# Nanobody mutations against a bacterial stress-response A/B barrel domain-containing protein

The target was a bacterial stress-response A/B barrel domain-containing protein.

Target sequence: MSHHLVQILLPLFDNQHEPLPGELHEQVKAKLTHEFGGVTAYVQAPAEGRWKDAGDETRDEMVMYEAVVDELDPAWWAQYRIVLMSHFQQKDIMVRALPILRL

Starting nanobody, numbered sequentially along the chain: DVQLVESGGGLVQPGGSLRLSCAYSGSTSDIEIIDWYRQAPGKERELVAGIAPLKFGGADSTNYADSVKGRFTISRDSAKNTVYLQMNSLKPEDTAVYYCNALVLSRRKARTYWGQGTQVTVSS

Predicted complex (target, then binder):
């Protein structure tokens, strides 16, 4: 009975503020659905519309993915994080697991 | 399980070129990364180049060791289930056994598979 909520934060834009291909996000959703039976995605925007001249800091938008995992294998997640870093061109990607009680 | 078979190694003069092939077979749909490693005599095995397929279209992600950037190119032909390492401007320091490696993330387990290697010799 070791359920965890695993959260992954992934950018919509690369480090040069260019859009990443949407196929990267589709692959994440497909992988998490296949391995864990489902995924929930939340778009997180740091600021919306307030910085027209800088603004378009909407390029910093992130997607939070959540999956419920009934047995956490840290080695699997460490390797998956490496795959995500490669695809999303990031030196660091937030992945964390929160213990949960599943009702 | 995944099976990997390397080919294309051989003897080449400095400045020459070789193309290595890594044919993969078996349960290939869960391969996340295919890497080339090399091991020179008396040295530890080191990463040379890697490719992470993008299964929903688009370009595969690639990366290279600093020592080979600009000289080596990794590519994939998904129709042939083969990854290539094009090696140009070869140097004696590139002499090594080259290994293909696959990372599989499936059924909540991470597994790696290795080929048997192919010898590359750059003779000065």
């Amino acid at each position: 009975m070791s359920h965890h909520l695993v959260q992954i934060l992934l950018p919509l834009f690369d480090n040069q503020h260019e859009p990443l291909p949407g196929e990267l996000h589709e692959q994440v959703k497909a992988k998490l659905t296949h391995e864990f039976g489902g995924v929930t995605a939340y778009v997180q925007a740091p600021a919306e519309g307030r910085w027209k001249d800088a603004g378009d800091e909407t390029r910093d938008e992130m997607v939070m993915y959540e999956a419920v995992v009934d047995e956490l294998d840290p080695a699997w997640w460490a390797q998956y994080r490496i795959v995500l870093m490669s695809h999303f061109q990031q030196k660091d990607i937030m992945v964390r697991a929160l213990p949960i009680l599943r009702l | 399980d995944v099976q990997l078979v390397e080919s294309g190694g051989g003897l080449v003069q400095p400045g020459g070129s070789l193309r290595l092939s890594c044919a993969y077979s078996g349960s290939t749909s869960d391969i996340e990364i295919i890497d080339w490693y090399r091991q020179a005599p008396g040295k530890e095995r080191e990463l040379v180049a890697g490719i992470a397929p993008l299964k929903f279209g688009g370009a595969d992600s690639t990366n290279y060791a600093d020592s080979v950037k600009g000289r080596f190119t990794i590519s994939r032909d998904s129709a042939k289930n083969t990854v290539y390492l094009q090696m140009n401007s070869l140097k004696p320091e590139d002499t090594a056994v080259y290994y293909c490696n696959a990372l599989v993330l499936s059924r909540r387990k991470a597994r790696t598979y290795w080929g048997q290697g192919t010898q590359v010799t750059v003779s000065s």

All structures and binding effects described here were computed, and none was measured.

## 1. Positions 55 and 56

Given K to L at position 55 and F to Y at position 56, the mutant was expected to bind less well than its parent, the starting nanobody. In the parent's CDR2, the backbone of K55 hydrogen-bonded to target Q27, while F56 lay against target E23, E26, Q27 and A30. The mutant could not be placed reliably on the target, and neither mutation could be blamed individually.

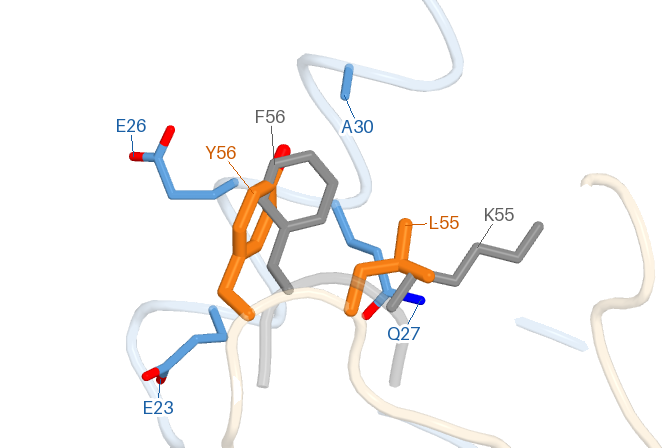
Binder positions 55 (K to L) and 56 (F to Y) near target E23, E26, Q27 and A30, with old side chains gray, new ones orange and target residues blue. Only one of the repeated predictions is pictured each time, with dashes for its possible hydrogen bonds; a bond that most other predictions lack is treated as absent in the text.

## 2. Position 103

Benchmarked against the parent, the mutant with L to N at position 103 ranked lower for predicted binding. This CDR3 leucine had rested on target Q79, whereas the asparagine mutant had no dependable pose. A short, polar side chain may have covered the glutamine's methylene groups poorly.

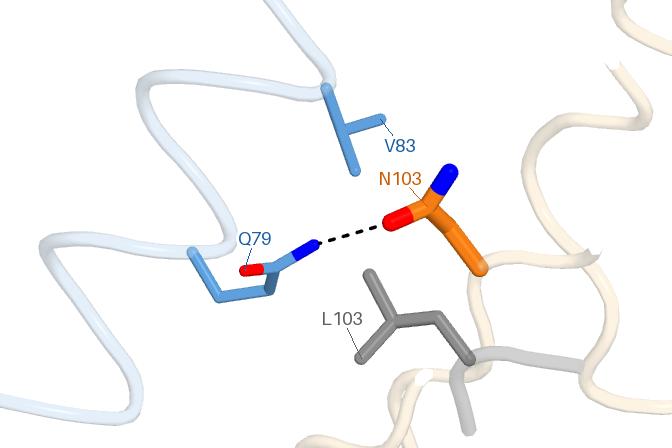
L to N at binder position 103, with target Q79 and V83.

## 3. Position 106

Changing S to T at position 106 loosened the binder's modelled hold on the target. The CDR3 serine had only grazed target E35 and W76, and the mutant's placement was uncertain. Such marginal contacts did not explain the loss, although threonine's branching might have constrained the loop.

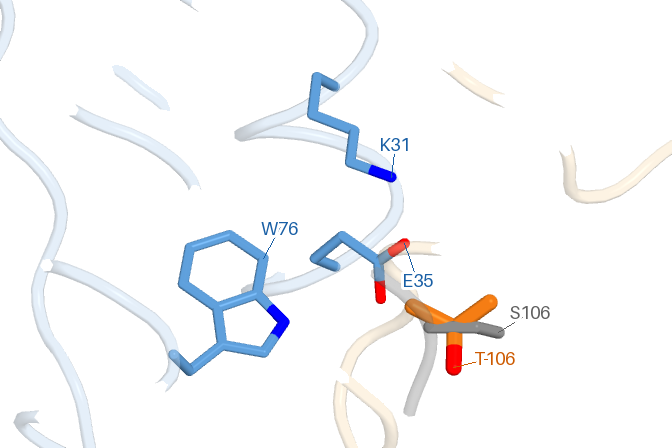
S to T at binder position 106, with target K31, E35 and W76.

## 4. Positions 54 and 56

With L to N at position 54 and F to R at position 56, predicted binding underperformed that of the parent. Binder L54 had packed against target E23, L24 and Q27, next to the surface covered by binder F56. No convincing complex emerged with both hydrophobic residues made polar, even though arginine could in principle have paired with the target's glutamates.

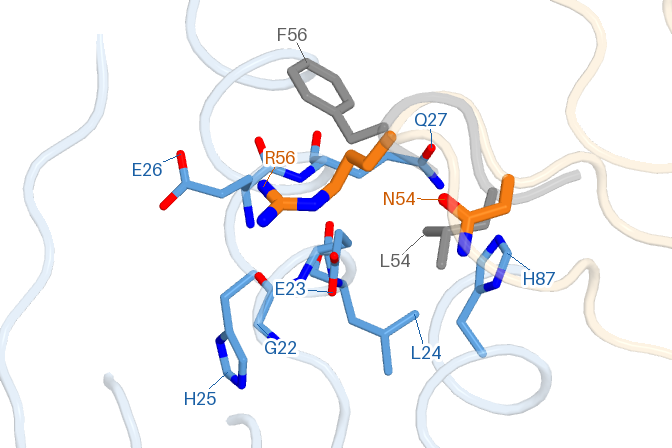
Binder positions 54 (L to N) and 56 (F to R), overlaid on the parent's pose, with target E23, L24, E26, Q27 and H87.

## 5. Position 54

Judged against the parent, Y in place of L at position 54 conferred diminished predicted binding. The leucine's fit against target E23, L24 and Q27 gave way to an unresolved pose. A larger, rigid ring may have been difficult to accommodate on this helix.

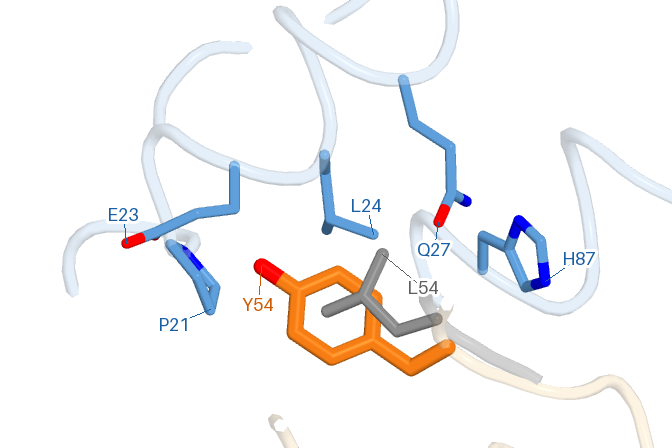
L to Y at binder position 54, with target P21, E23, L24, Q27 and H87.

## 6. Position 54

With L to A at position 54, the modelled association seemed to deteriorate. Alanine lacked most of the nonpolar surface that had met target E23, L24 and Q27, and no reliable pose was found. Together with the tyrosine result, this suggested a preference for leucine's size and shape.

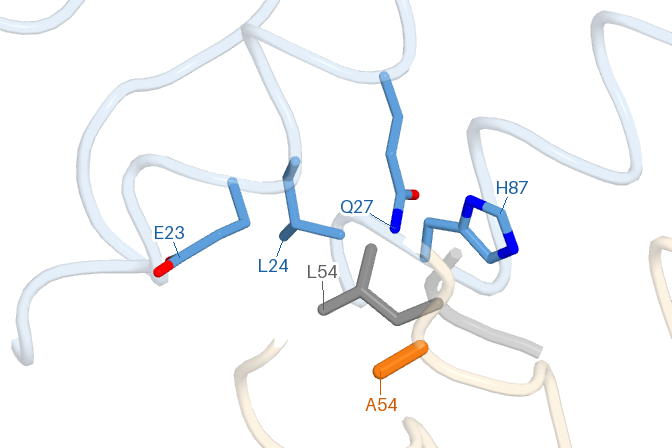
L to A at binder position 54, with target E23, L24, Q27 and H87.

## 7. Position 103

Given L to K at position 103, the mutant was expected to roughly equal the parent in binding. Lysine kept the packing on target Q79 and also reached I82, so its long aliphatic stem may have stood in for leucine as asparagine could not.

Elsewhere, binder E32 and V104 gained backbone hydrogen bonds to target H87 and Q79, respectively, and binder I33 met target S86. However, binder L54 left target E23 and Q27, and binder K55 lost its bond to Q27. These shifts apparently balanced, and the parent was retained.

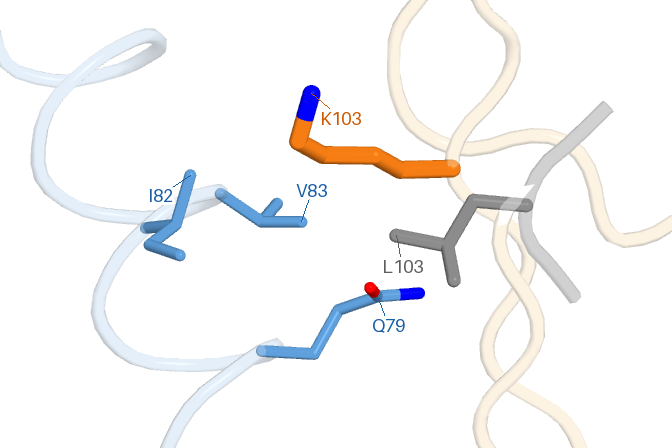
L to K at binder position 103, with target Q79, I82 and V83.

## 8. Positions 32 and 56

The mutant combining E to D at position 32 with F to Y at position 56 ranked below the parent for predicted binding. In CDR1, E32 had formed a salt bridge with target K31 and packed on target V83. Aspartate preserved the charge with less reach, while tyrosine added a hydroxyl to the ring facing the target's helix. The pose was uncertain, and either change could have been responsible.

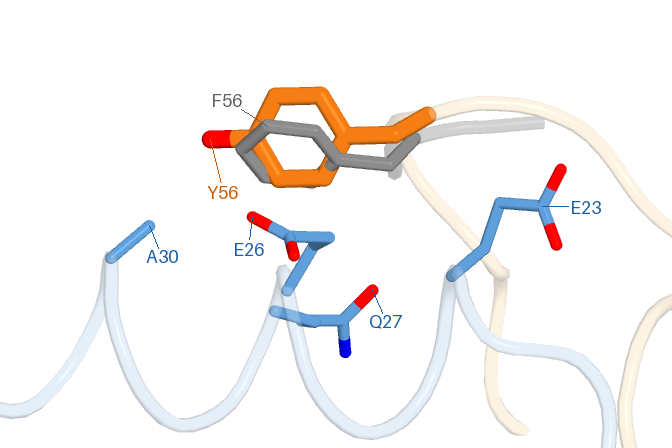
F to Y at binder position 56, with target E23, E26, Q27 and A30.

## 9. Position 107

Changing R to G at position 107 tightened the binder's predicted hold on the target. Both residues hydrogen-bonded to target E35 through the CDR3 backbone, so the arginine side chain had been dispensable for that contact. The unchanged bond did not explain the gain, but glycine may have let the loop settle with less strain. This mutant became the parent.

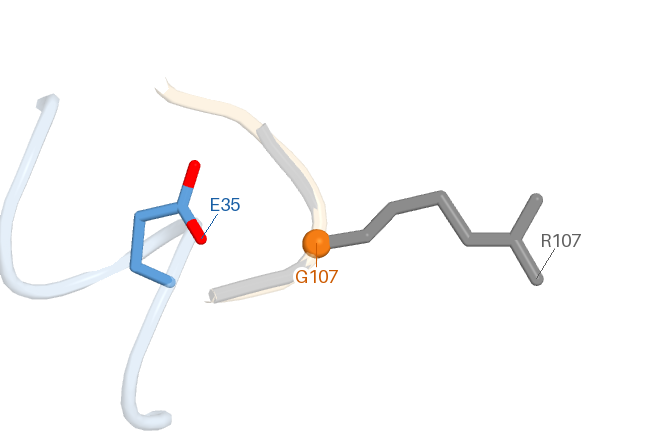
R to G at binder position 107, with target E35.

## 10. Positions 54 and 56

With L to I at position 54 and F to I at position 56, predicted binding fell far below that of the new parent. Binder L54 had contacted target E23 and L24, and binder F56 had covered target E23, E26, Q27 and A30. The mutant had no trustworthy pose despite remaining hydrophobic at both sites, suggesting that shape mattered at one or both.

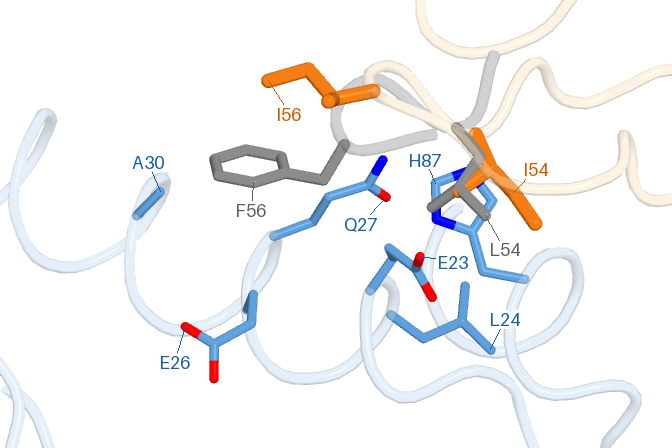
Binder positions 54 (L to I) and 56 (F to I), with target E23, L24, E26, Q27, A30 and H87.

## 11. Position 56

Judged against the parent, F to N at position 56 greatly diminished predicted binding. The ring's packing on target E23, E26, Q27 and A30 was not replaced by any well-defined arrangement. This single mutation suggested that the largely polar helix offered nonpolar side-chain surfaces that a broad ring covered better than a small amide.

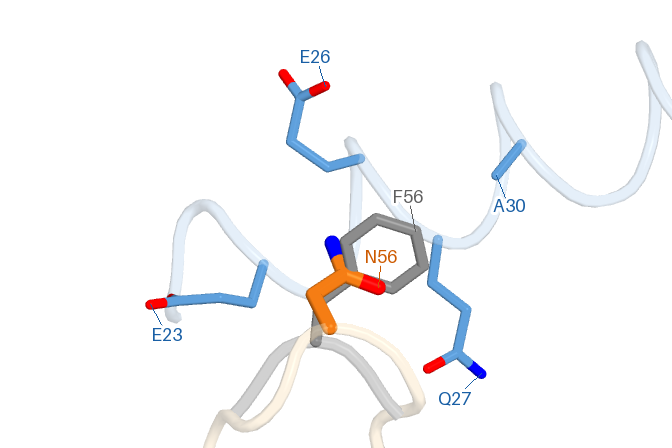
F to N at binder position 56, with target E23, E26, Q27 and A30.

## 12. Positions 105 and 108

With L to D at position 105 and R to A at position 108, the modelled association seemed to deteriorate sharply. Binder L105 had nestled against target W76, Q79 and Y80, its backbone bonded to target K31. Binder R108 had hydrogen-bonded to target E35, packed on F36 and formed a salt bridge with D70. No credible pose remained. Burying aspartate among aromatic residues was plausibly costly, but its effect was not separated from the loss of arginine.

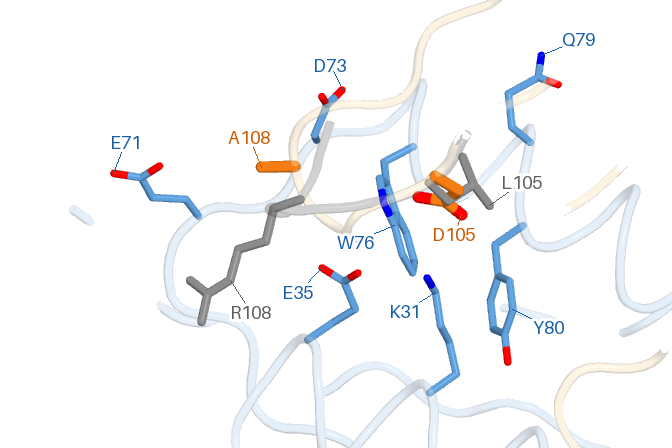
Binder positions 105 (L to D) and 108 (R to A), overlaid on the parent's pose, with target K31, E35, D73, W76, Q79 and Y80.

## 13. Position 53

Given P to I at position 53, the mutant was expected to surpass the parent in binding. The CDR2 proline had made a backbone hydrogen bond to target H87; isoleucine kept it and added one to target Q27, although framework residue S61 stopped packing on H87. Removing the proline ring frees the backbone and restores its amide hydrogen, which may have eased the loop's approach. The mutation was carried forward alongside G107.

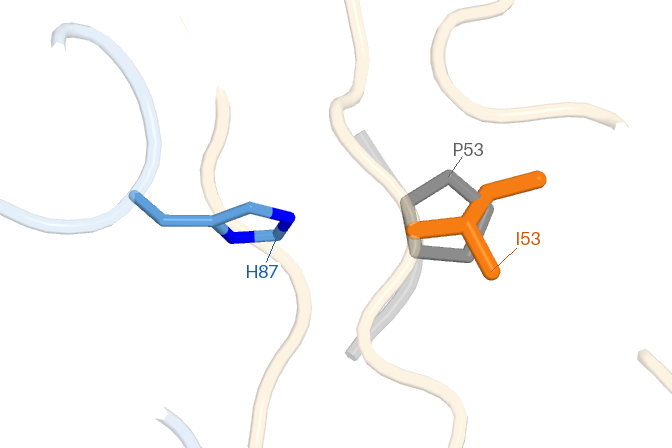
P to I at binder position 53, with target H87.

## 14. Position 105

Benchmarked against this parent, the mutant with L to G at position 105 ranked far lower for predicted binding. Glycine left no side chain to cover target W76, Q79 and Y80, and the complex could not be modelled with confidence. As with the aspartate-containing mutant, the loss of a hydrophobic anchor was a likely cause.

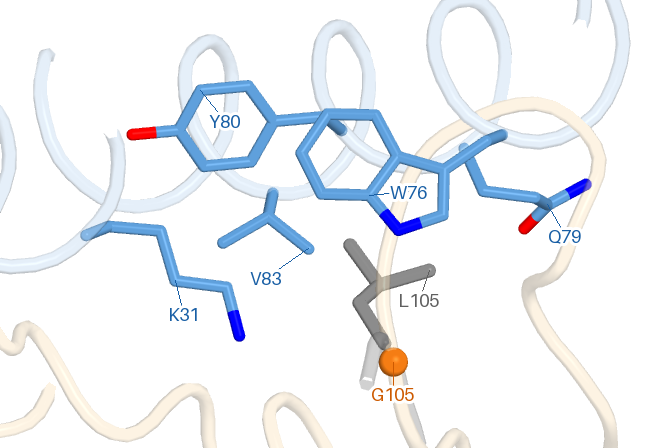
L to G at binder position 105, overlaid on the parent's pose, with target K31, W76, Q79, Y80 and V83.

## 15. Position 32

Changing E to M at position 32 made the binder's computed hold much looser. Methionine might have reproduced the packing on target V83 but could not form the salt bridge with target K31, and the mutant's pose was unresolved. With the earlier aspartate mutant in mind, both charge and reach may have mattered, although that mutant carried a second change.

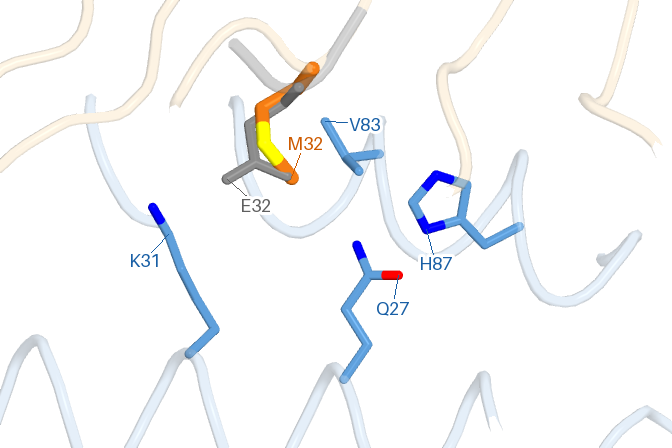
E to M at binder position 32, with target Q27, K31, V83 and H87.

## 16. Positions 57 and 108

With G to P at position 57 and R to G at position 108, predicted binding outperformed that of the parent. Binder position 57 made no stable target contact as either residue. G108 kept a backbone hydrogen bond to target E35 but gave up arginine's further bonding to E35, its packing on F36 and its salt bridge with D70.

CDR2 also shifted: L54 moved from target E23 to H87, K55 packed on target Q27, and F56 reached target P21, while binder A52 and I53 lost their packing and hydrogen bond, respectively, to H87. Proline may have stiffened CDR2 and glycine relaxed CDR3, but their contributions were not separated. Both entered the next parent.

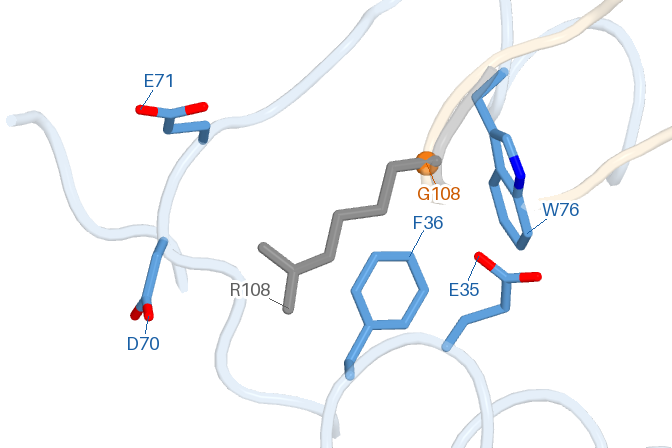
R to G at binder position 108, with target E35, F36, D70, E71 and W76.

## 17. Position 56

Judged against the updated parent, F to V at position 56 conferred much weaker predicted binding. Phenylalanine had spanned target P21, E23, L24 and Q27, whereas valine reached only E23 and Q27. New packing of binder A52 on target H87, and of binder L54 on target L24 and Q27, did not compensate. The ring's breadth again appeared important.

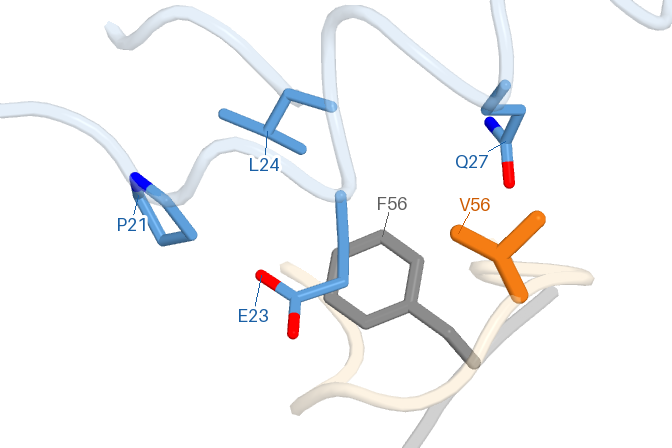
F to V at binder position 56, with target P21, E23, L24 and Q27.

## 18. Positions 54 and 108

With L to S at position 54 and G to E at position 108, the modelled association seemed to worsen markedly. Serine traded leucine's packing on target H87 for a hydrogen bond to target Q27. Glutamate lost the backbone bond to target E35 and only brushed F36, D73 and W76, in an acidic region that may have repelled it. Binder F56 slid from target P21 and L24 toward E26, and binder K55 stopped packing on Q27, while binder A52 and S61 regained H87. Either mutation could have driven the decline.

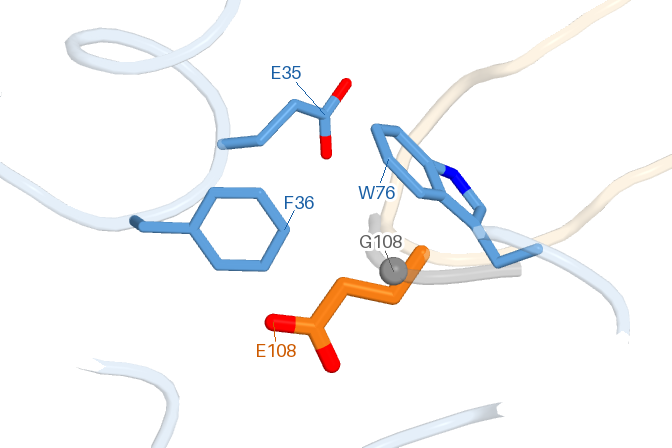
G to E at binder position 108, with target E35, F36 and W76.

## 19. Positions 53 and 108

Given I to P at position 53 and G to R at position 108, both reversions, the mutant was expected to fall far short of the parent in binding. Binder I53 had lightly touched target Q27 and H87; proline grazed only H87, and binder F56 lost its packing on Q27. Arginine recovered its former contacts with target E35, F36 and D70, so a richer set of local contacts did not guarantee better predicted binding. The result agreed with the earlier advantage of I53, without isolating either reversion.

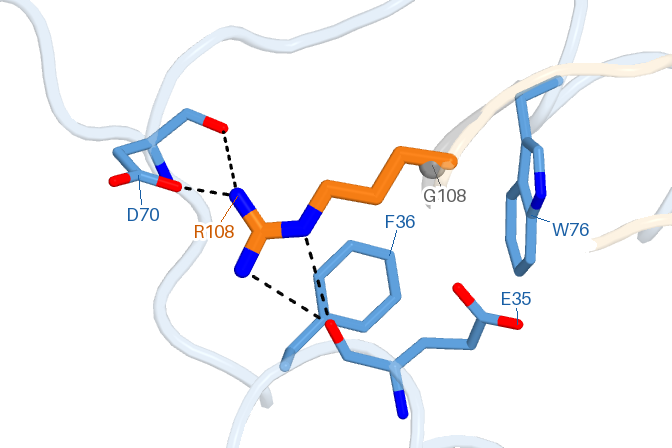
G to R at binder position 108, with target E35, F36, D70 and W76.

## The final design and the target's preferences

The best design was mutant 16, carrying I53, P57, G107 and G108. Its predicted binding far exceeded that of the starting nanobody, and its interface was modelled with confidence.

Final sequence: DVQLVESGGGLVQPGGSLRLSCAYSGSTSDIEIIDWYRQAPGKERELVAGIAILKFPGADSTNYADSVKGRFTISRDSAKNTVYLQMNSLKPEDTAVYYCNALVLSGGKARTYWGQGTQVTVSS

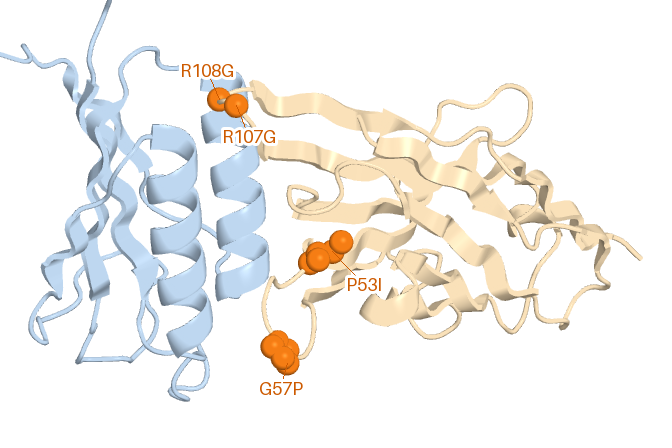
The final complex, with the target pale blue, the binder pale orange and side chains differing from the start as orange spheres.

The predictions favored hydrophobic side chains of particular shapes against the target's helices. These were leucine at binder position 105 on target W76, Q79 and Y80, phenylalanine at 56 across target P21, E23, L24 and Q27, and leucine at 54, which finally rested on target H87. Binder position 103 accepted leucine or lysine, both offering an aliphatic surface to target Q79.

Among charged contacts, the predictions favored glutamate at binder position 32, paired with target K31 and packed on V83. Binder D30 also paired with K31, though it lay near the like-charged target E35, and binder K109 paired with target D73; neither was varied. Target E35 was engaged through the backbone of binder glycines 107 and 108. Isoleucine was preferred to proline at binder position 53, whereas P57 and G108 were supported only as a pair.

The changes to avoid, on these predictions, were shrinking the side chains at binder positions 54, 56 or 105, removing the charge at 32, and introducing tyrosine at 54, asparagine at 103 or threonine at 106. Overall, the models favored keeping the anchoring side chains and adjusting the loops that presented them.